# Reshaping a nanobody against a bacterial N-acetyltransferase

The surface this nanobody covered on its target, a bacterial N-acetyltransferase, combined a helix bearing glutamates and a leucine with a neighbouring strand and an aspartate-rich loop. All structures and changes in binding described here were computed rather than measured.

Target sequence: MPVIDYVFRAAQSCEVAEIFGLYVERVRWMDENNINQWNTTGYLERYPVSYYKEQCELGTLYILLNANDGKLAGAVVLYQSDDRWLDKADVPAYYIHNLVTAPGVKGAGVRIIEESERLGIEHGKHCMRLDCAEDNIYLNEYYASKGYVEAGRCKDGLYVGIRREKRLPVIISRL

Starting nanobody: DVQLQASGGGSVQAGGSLRLSCVASQNISMRNTFGWYRQVPGSQRERVALIHGGDVNYAGSVEGRFTISRDNAKNSIYLQMNNLKPEDSAVYYCRARSRGEYWGQGTQVTVSS

Co-folded model of the target and the binder:
């Protein structure tokens, strides 16, 4: 039974260049496989290495590491607020952004989502939230399969997204 | 494009306080990173503080003395600077990151010993 031990933690400054490499490789992979997503939307221009450096400094950039060999398996940015959700901003939440996995690491994306949800529970969040482009069938099906239910639409210029959320178990502290 | 106008600089004695303001020409988005940077002639521009949504970060040299904040209704980012030291003297710049970088004009802060 292959059980891979992972560590999920905030990134360190010295790791940012390697983390950015995951996004560069994912964009290259999309070009090589004739997929039109991050590679055709200017993703690396919108989220350059300096963006991830800033998120690391802000403490919002998290990584998944293989505990056995220390190899980077993926990354995610977890915001604590998002103006696409102002109508529901009174509910404490983490907002999932920039989720990426290393090539060939099966199940890393699921594990990052699970670890992010665990972190949300530990930090008193009631929901996990995100949005996907409405025309990205793969991502919408992917998050729906993880229990992220549709919570309306959002617009940002030409971008039209489907907002998705998953309620977290609430830790009730009774003293 | 975002235009940024920084103000609130001036001269103070060591131990004094100043509040810098940065007004954006467009609505401030929680999905953008805003910050304050400073530069002494002959040196590189250095990060002082960042804000992104409700998350903040400070350079170690100013932590505990400076506070970054924002007021979305006024399209403004602030830097409250307390217990100022002569080494805080610099030109201070506000900055916004979205698809690109946008910088305000600098405002001079001078702290005399």
């Amino acid at each position: 039974m292959p059980v891979i031990d992972y560590v999920f933690r905030a990134a360190q400054s010295c790791e940012v260049a390697e983390i950015f490499g995951l996004y560069v490789e994912r964009v290259r992979w999309m070009d090589e496989n004739n997929i039109n997503q991050w590679n055709t939307t200017g993703y690396l221009e919108r989220y350059p290495v300096s963006y991830y450096k800033e998120q690391c400094e802000l403490g919002t950039l998290y990584i998944l590491l293989n505990a056995n060999d220390g190899k980077l398996a993926g990354a995610v940015v977890l915001y604590q607020s998002d103006d696409r959700w102002l109508d529901k901003a009174d509910v404490p939440a983490y907002y999932i952004h920039n989720l990426v996995t290393a090539p060939g690491v099966k199940g890393a994306g699921v594990r990052i989502i699970e670890e992010s949800e665990r972190l949300g529970i530990e930090h008193g969040k009631h929901c996990m939230r995100l949005d996907c482009a409405e025309d990205n069938i793969y991502l919408n099906e992917y998050y729906a399969s993880k229990g992220y239910v549709e919570a309306g639409r959002c617009k940002d210029g030409l971008y039209v997204g489907i907002r998705r959320e998953k309620r977290l178990p609430v830790i009730i502290s009774r003293l | 494009d975002v235009q940024l106008q920084a103000s609130g600089g001036g001269s103070v004695q060591a131990g004094g306080s100043l509040r810098l303001s940065c007004v954006a020409s467009q609505n401030i988005s929680m999905r953008n990173t805003f910050g304050w940077y400073r530069q002494v002639p002959g040196s590189q521009r250095e990060r002082v503080a960042l804000i992104h949504g409700g998350d903040v970060n400070y350079a170690g040299s100013v932590e505990g003395r400076f506070t970054i904040s924002r007021d979305n209704a006024k399209n403004s980012i602030y830097l409250q600077m307390n217990n100022l030291k002569p080494e805080d003297s610099a030109v201070y710049y506000c900055r916004a990151r979205s698809r690109g970088e946008y910088w305000g004009q600098g405002t001079q802060v001078t702290v005399s010993s």

Numbering runs sequentially along each chain, without an antibody scheme. Initially, the binder's CDR1 met the target loop around Asp83, CDR2 lay over Leu58 and Gln80, and CDR3 formed salt bridges with Glu54. Each design was built on, and compared with, the best one so far, called the baseline.

## 1. Asp55Phe

The predicted binding call for Asp55Phe was no change. In CDR2, Asp55 had rested against the target's Leu58 and Thr60 and hydrogen-bonded to Gln80. Phenylalanine traded that bond for packing on Tyr79 and Gln80. Elsewhere, hydrogen bonds formed to the target's Arg46 and Glu54, while one to Gln55 and some packing on Glu57 disappeared. Gains and losses may have cancelled, and the baseline stood.

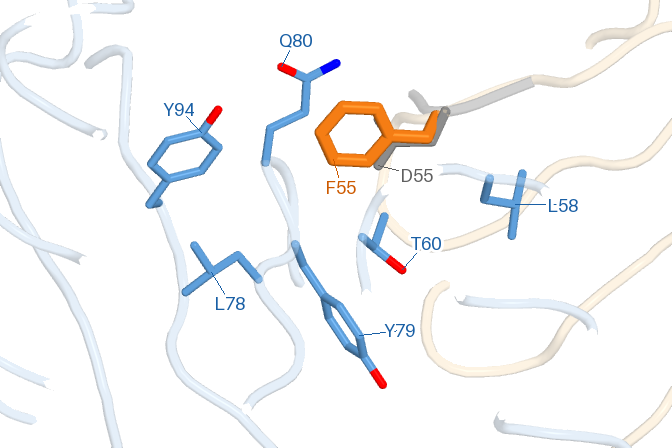
Asp55Phe near Leu58, Thr60, Tyr79 and Gln80, with the old side chain gray, the new one orange and target residues blue. These views use one predicted model apiece and draw its polar contacts as dashes; some don't hold up in repeat predictions, and the text doesn't count them.

## 2. His52Gln

Against the baseline, His52Gln was predicted to bind tighter. Both CDR2 side chains hydrogen-bonded to the target's Gln55 and touched Leu58 and Tyr79, but the binder's Arg31 now also reached Tyr79. A flexible amide may have fitted more easily than a ring. Gln52 was carried forward.

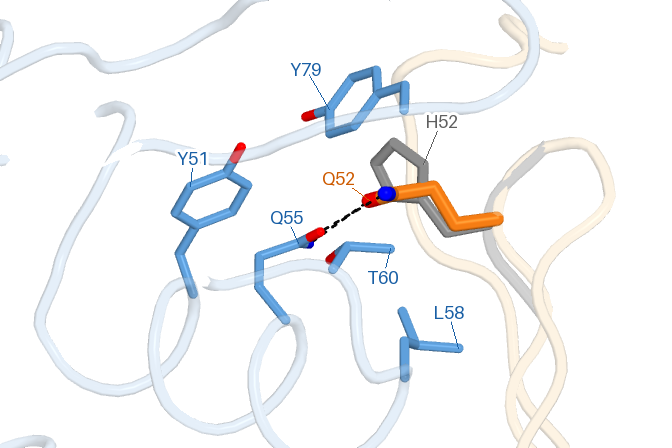
His52Gln with the target's Gln55, Leu58 and Tyr79.

## 3. Arg99Asn

Predicted affinity after Arg99Asn was essentially unchanged. In CDR3, Arg99 had sat near the target's similarly charged Arg46, which asparagine only grazed. Removing this apparent repulsion brought no clear benefit, so arginine stayed.

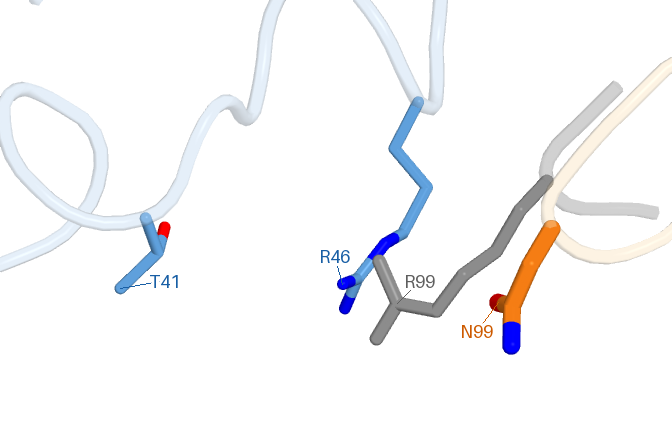
Arg99Asn beside the target's Thr41 and Arg46.

## 4. Arg97Trp

Arg97Trp was a major predicted setback. This CDR3 arginine had hydrogen-bonded to the target's Ser50 and formed a salt bridge with Glu54. The variant could not be placed reliably on the target, plausibly because a bulky, neutral ring could not reproduce that pairing.

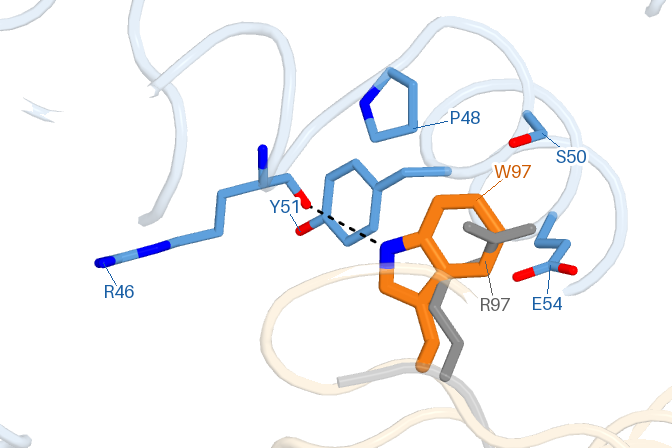
Arg97Trp with the target's Ser50, Tyr51 and Glu54.

## 5. Arg31Gln, Leu50Val and Gly53Ser

For Arg31Gln, Leu50Val and Gly53Ser together, the computed verdict was a severely impaired binder. Arg31 in CDR1 had paired with the target's Asp82 and hydrogen-bonded to His97. In CDR2, Leu50 had covered the target's Glu54, Glu57 and Leu58, while Gly53 skimmed Ser81. No dependable binding geometry emerged. Losing a charge and shortening a hydrophobic side chain could both have mattered.

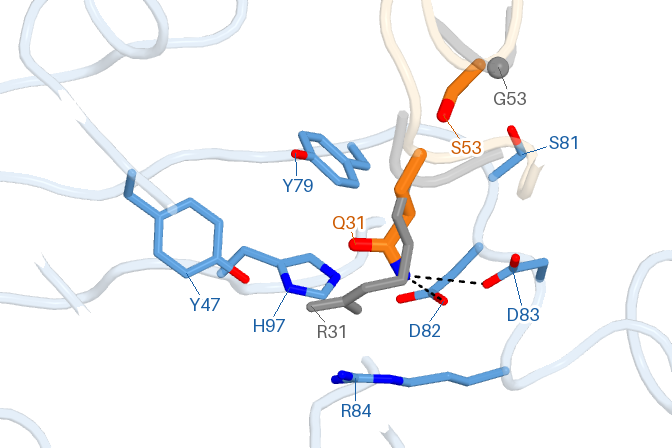
Arg31Gln and Gly53Ser near the target's Tyr79, Ser81, Asp82 and His97.

## 6. Met30Asn and Leu50Tyr

Met30Asn with Leu50Tyr amounted to a downgrade in predicted binding. In CDR1, Asn30 kept methionine's contact with the target's Asp83 and added Asp82. Tyr50, however, touched only Glu54, giving up Glu57 and Leu58. The ring may have fitted the target helix poorly, though neither replacement was tried alone.

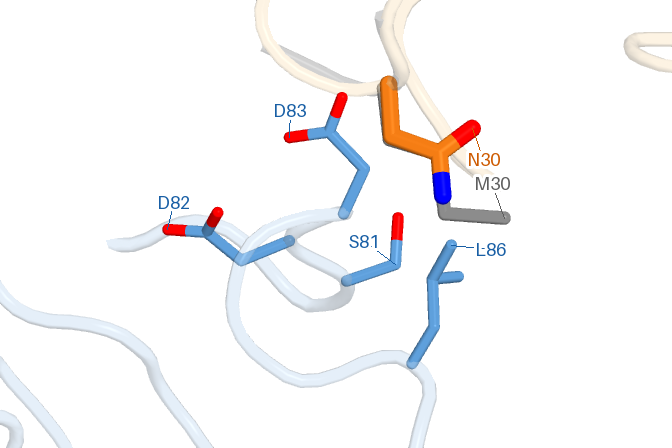
Met30Asn beside the target's Asp82 and Asp83.

## 7. Leu50His, Asp55Tyr and Asn57Tyr

The computed call for Leu50His, Asp55Tyr and Asn57Tyr was a large loss. The original CDR2 residues had supplied packing on the target helix and hydrogen bonds to Gln80 and the Glu57 backbone. The variant's position on the target was uncertain; three new rings may have crowded this surface.

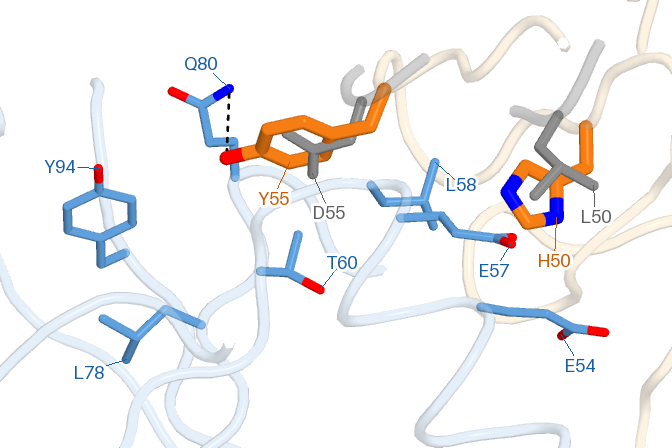
Asp55Tyr and Leu50His with the target's Glu54, Glu57, Leu58 and Gln80.

## 8. Arg31Trp and Asp55Ser

Compared with the baseline, Arg31Trp with Asp55Ser was expected to bind far more weakly. Tryptophan could not supply the salt bridge to the target's Asp82, and serine may have been too short to reach Gln80. Without a trustworthy model of the complex, these explanations remained tentative.

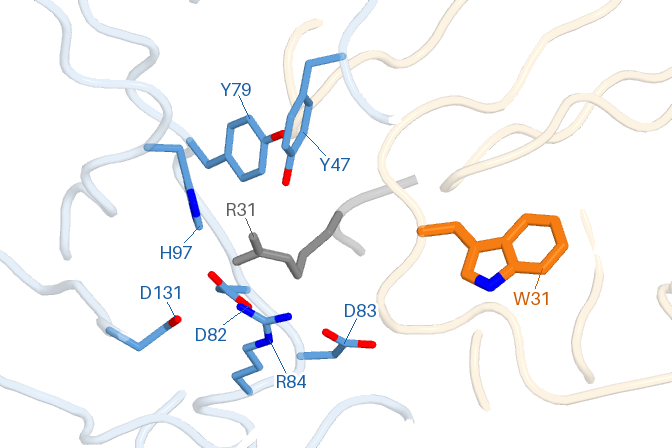
Arg31Trp, laid onto the earlier design's pose, near the target's Tyr79, Asp82, Arg84 and His97.

## 9. Thr33Ile

Modelled affinity after Thr33Ile improved. Threonine in CDR1 had touched only the target's Glu54, whereas isoleucine also reached Leu58. The binder's Asp55 gained packing on Gln80 too. Isoleucine keeps threonine's branched shape but is larger and nonpolar, which probably suited the neighbouring leucine. This became the baseline.

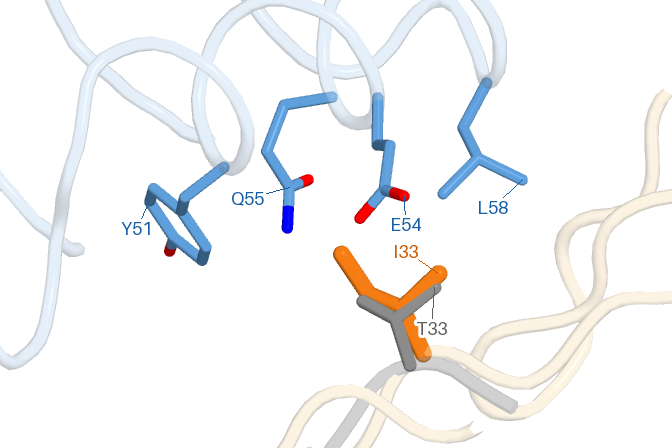
Thr33Ile with the target's Tyr51, Glu54, Gln55 and Leu58.

## 10. Arg31Asp, Asp55Tyr and Asn57Ala

Arg31Asp, Asp55Tyr and Asn57Ala together were a predicted setback. Asp31 replaced a salt bridge with a negative charge beside the target's Asp82 and Asp83. Tyr55 and Ala57 kept their packing but lost the hydrogen bonds to the target's Gln80 and Glu57 backbone. Any of these changes could have contributed.

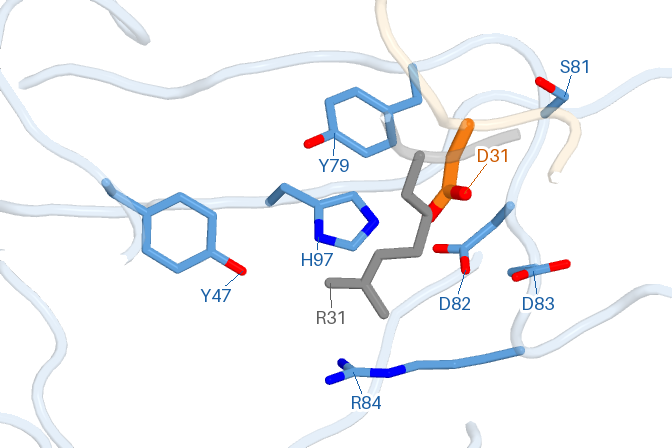
Arg31Asp near the target's Asp82, Asp83 and Arg84.

## 11. Asp55Phe

On this baseline, the computed verdict for Asp55Phe was a greatly impaired binder. Phenylalanine again added packing on the target's Tyr79 and lost the Gln80 hydrogen bond. That exchange had been neutral in design 1, before Gln52 and Ile33. The compensating bonds seen then did not appear, but the contacts did not fully explain so large a difference. A replacement's effect can depend on its background.

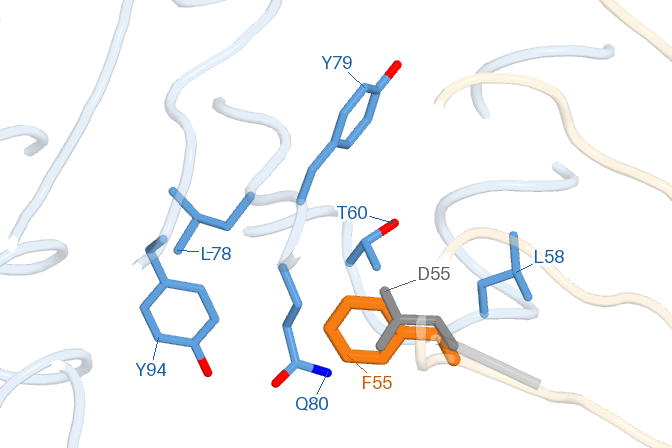
Asp55Phe with the target's Leu58, Thr60, Tyr79 and Gln80.

## 12. Arg31Leu, Leu50Ile and Asn57Gly

Arg31Leu, Leu50Ile and Asn57Gly made a steep downgrade in expected binding. Leu31 touched the target's Asp82 without a salt bridge, and Gly57 lost the bond to the Glu57 backbone, although Ile50 kept leucine's contacts. The binder's Met30, Ile33 and Arg97 each lost a contact too, suggesting wider loosening.

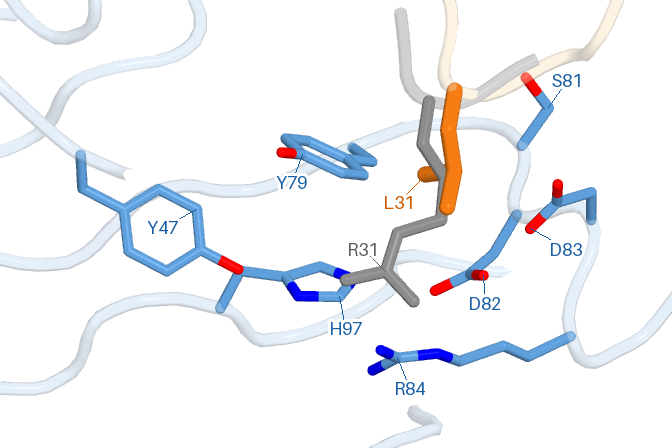
Arg31Leu near the target's Tyr79, Asp82 and Arg84.

## 13. Leu50Gly

The predicted call for Leu50Gly was a heavy loss. Glycine removed the side chain that had covered the target's Glu54, Glu57 and Leu58, and no convincing complex resulted. As a single replacement, it pointed directly to Leu50's importance, probably for packing, though added backbone flexibility may also have hurt.

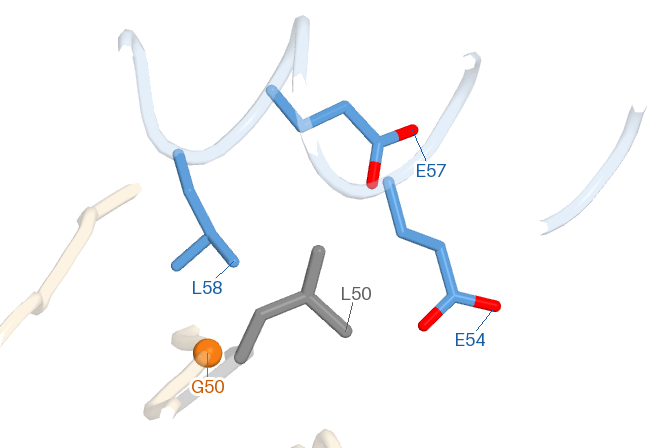
Leu50Gly facing the target's Glu54, Glu57 and Leu58.

## 14. Ile33Leu and Gly53Tyr

Beside the baseline, Ile33Leu with Gly53Tyr was predicted to bind much more weakly. Leu33 no longer reached the target's Leu58. Tyr53 gained packing on Tyr79, Ser81 and Asp82, but the binder's Met30 and Arg31 lost packing on those same residues. The ring may have displaced CDR1, so new contacts came at a cost.

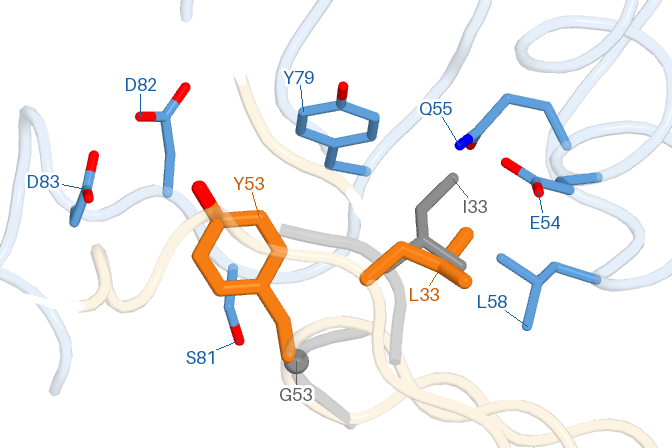
Ile33Leu and Gly53Tyr with the target's Leu58, Tyr79, Ser81 and Asp82.

## 15. Gly54Ile, Asp55Thr and Asn57Ser

Computed affinity after Gly54Ile, Asp55Thr and Asn57Ser improved. Where glycine had skimmed the target's Ser81, Ile54 made a backbone hydrogen bond to it and packed on Gln80. Thr55 and Ser57 gave up some packing but preserved the bonds to the target's Gln80 and Glu57 backbone. Adding nonpolar surface while retaining polar partners may have helped, though individual contributions were unresolved. All three were kept.

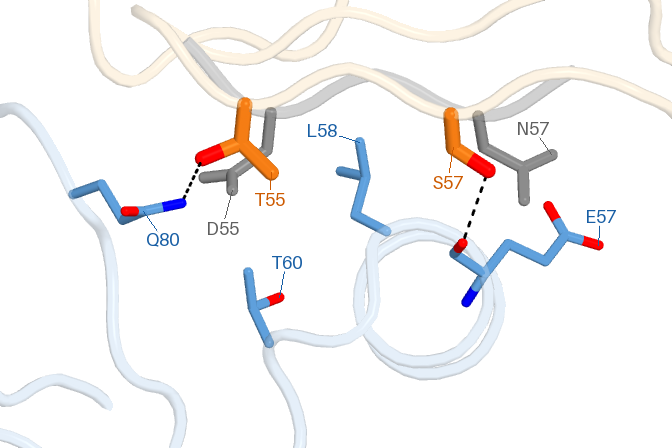
Asp55Thr and Asn57Ser with the target's Glu57, Leu58, Thr60 and Gln80.

## 16. Ile33Val and Arg99Ser

Ile33Val with Arg99Ser was a modelled setback. Valine kept the target's Glu54 and Leu58 but lost Tyr51, which isoleucine now touched. Arg99, though still near the target's Arg46, formed a salt bridge with Asp156 in this baseline; serine made no lasting contact. Either shortening could explain the decline.

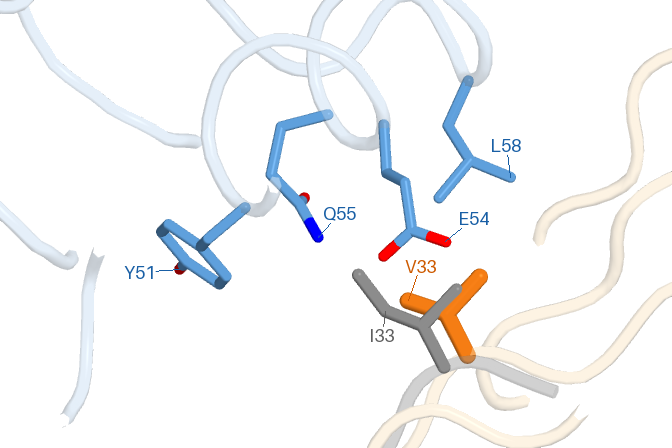
Ile33Val beside the target's Tyr51, Glu54 and Leu58.

## 17. Asn32Asp and Arg95Ser

For Asn32Asp with Arg95Ser, the predicted verdict was an improved binder. CDR1 position 32 made no steady target contact either way. In CDR3, Ser95 gave up a salt bridge to the target's Glu54, and the binder's Glu101 now lay near that same acid. Ile33 gained packing on the target's Gln55, but the contacts did not readily explain the result. Both replacements were kept.

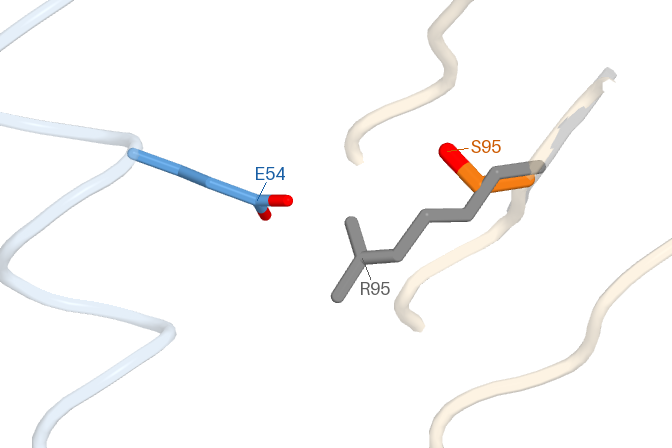
Arg95Ser near the target's Glu54.

## 18. Met30Leu and Val56Thr

Met30Leu with Val56Thr was neutral for predicted binding. Leu30 preserved the packing and backbone hydrogen bond to the target's Asp83, while Thr56 in CDR2, like valine, only brushed Leu58. With these contacts unchanged, the baseline stood.

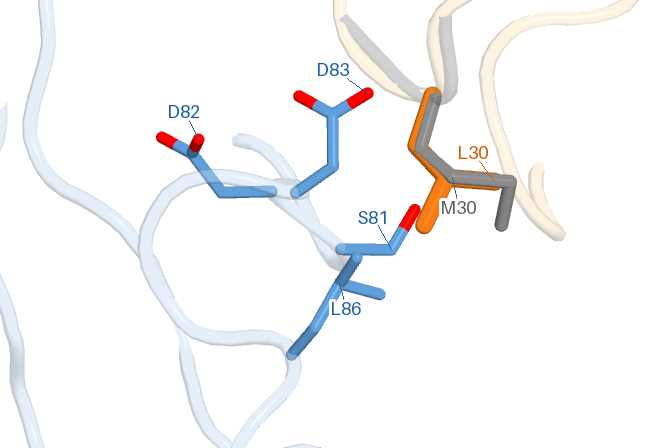
Met30Leu with the target's Ser81, Asp82, Asp83 and Leu86.

## What this target wants from a binder

Design 17 was the best overall, carrying Asn32Asp, Thr33Ile, His52Gln, Gly54Ile, Asp55Thr, Asn57Ser and Arg95Ser. Its interface was modelled with confidence, and it was predicted to bind far better than the starting nanobody.

Final nanobody: DVQLQASGGGSVQAGGSLRLSCVASQNISMRDIFGWYRQVPGSQRERVALIQGITVSYAGSVEGRFTISRDNAKNSIYLQMNNLKPEDSAVYYCSARSRGEYWGQGTQVTVSS

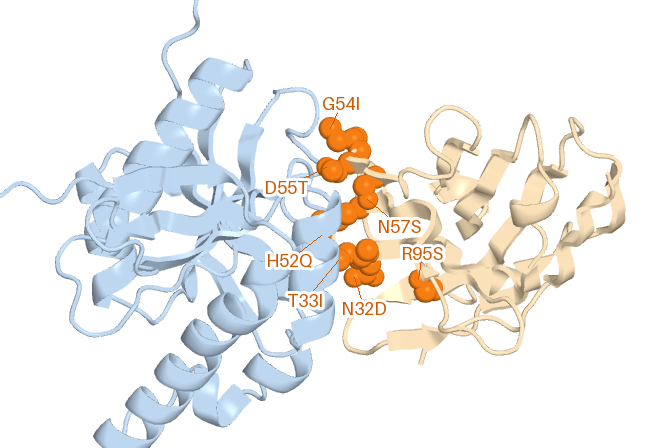
The final complex, with the target pale blue, the binder pale orange and side chains differing from the start as orange spheres.

The predictions favored aliphatic packing around the target's Leu58, supplied by the binder's Ile33 and Leu50. Around it they favored polar side chains: the binder's Gln52, Thr55 and Ser57 hydrogen-bonded to the target's Gln55, Gln80 and Glu57 backbone, respectively. The binder's Ile54 added packing on Gln80.

They also favored the binder's Arg97 against the target's Glu54, and Arg31 against Asp82 and Asp156, although Arg31 was only ever replaced alongside other residues. Not every salt bridge was needed, as the loss of Arg95's showed.

The changes to avoid, by these predictions, were replacing Arg31, Arg97 or Leu50 and introducing aromatic rings into CDR2. No design with such a ring improved on its baseline, even when the ring touched more of the target.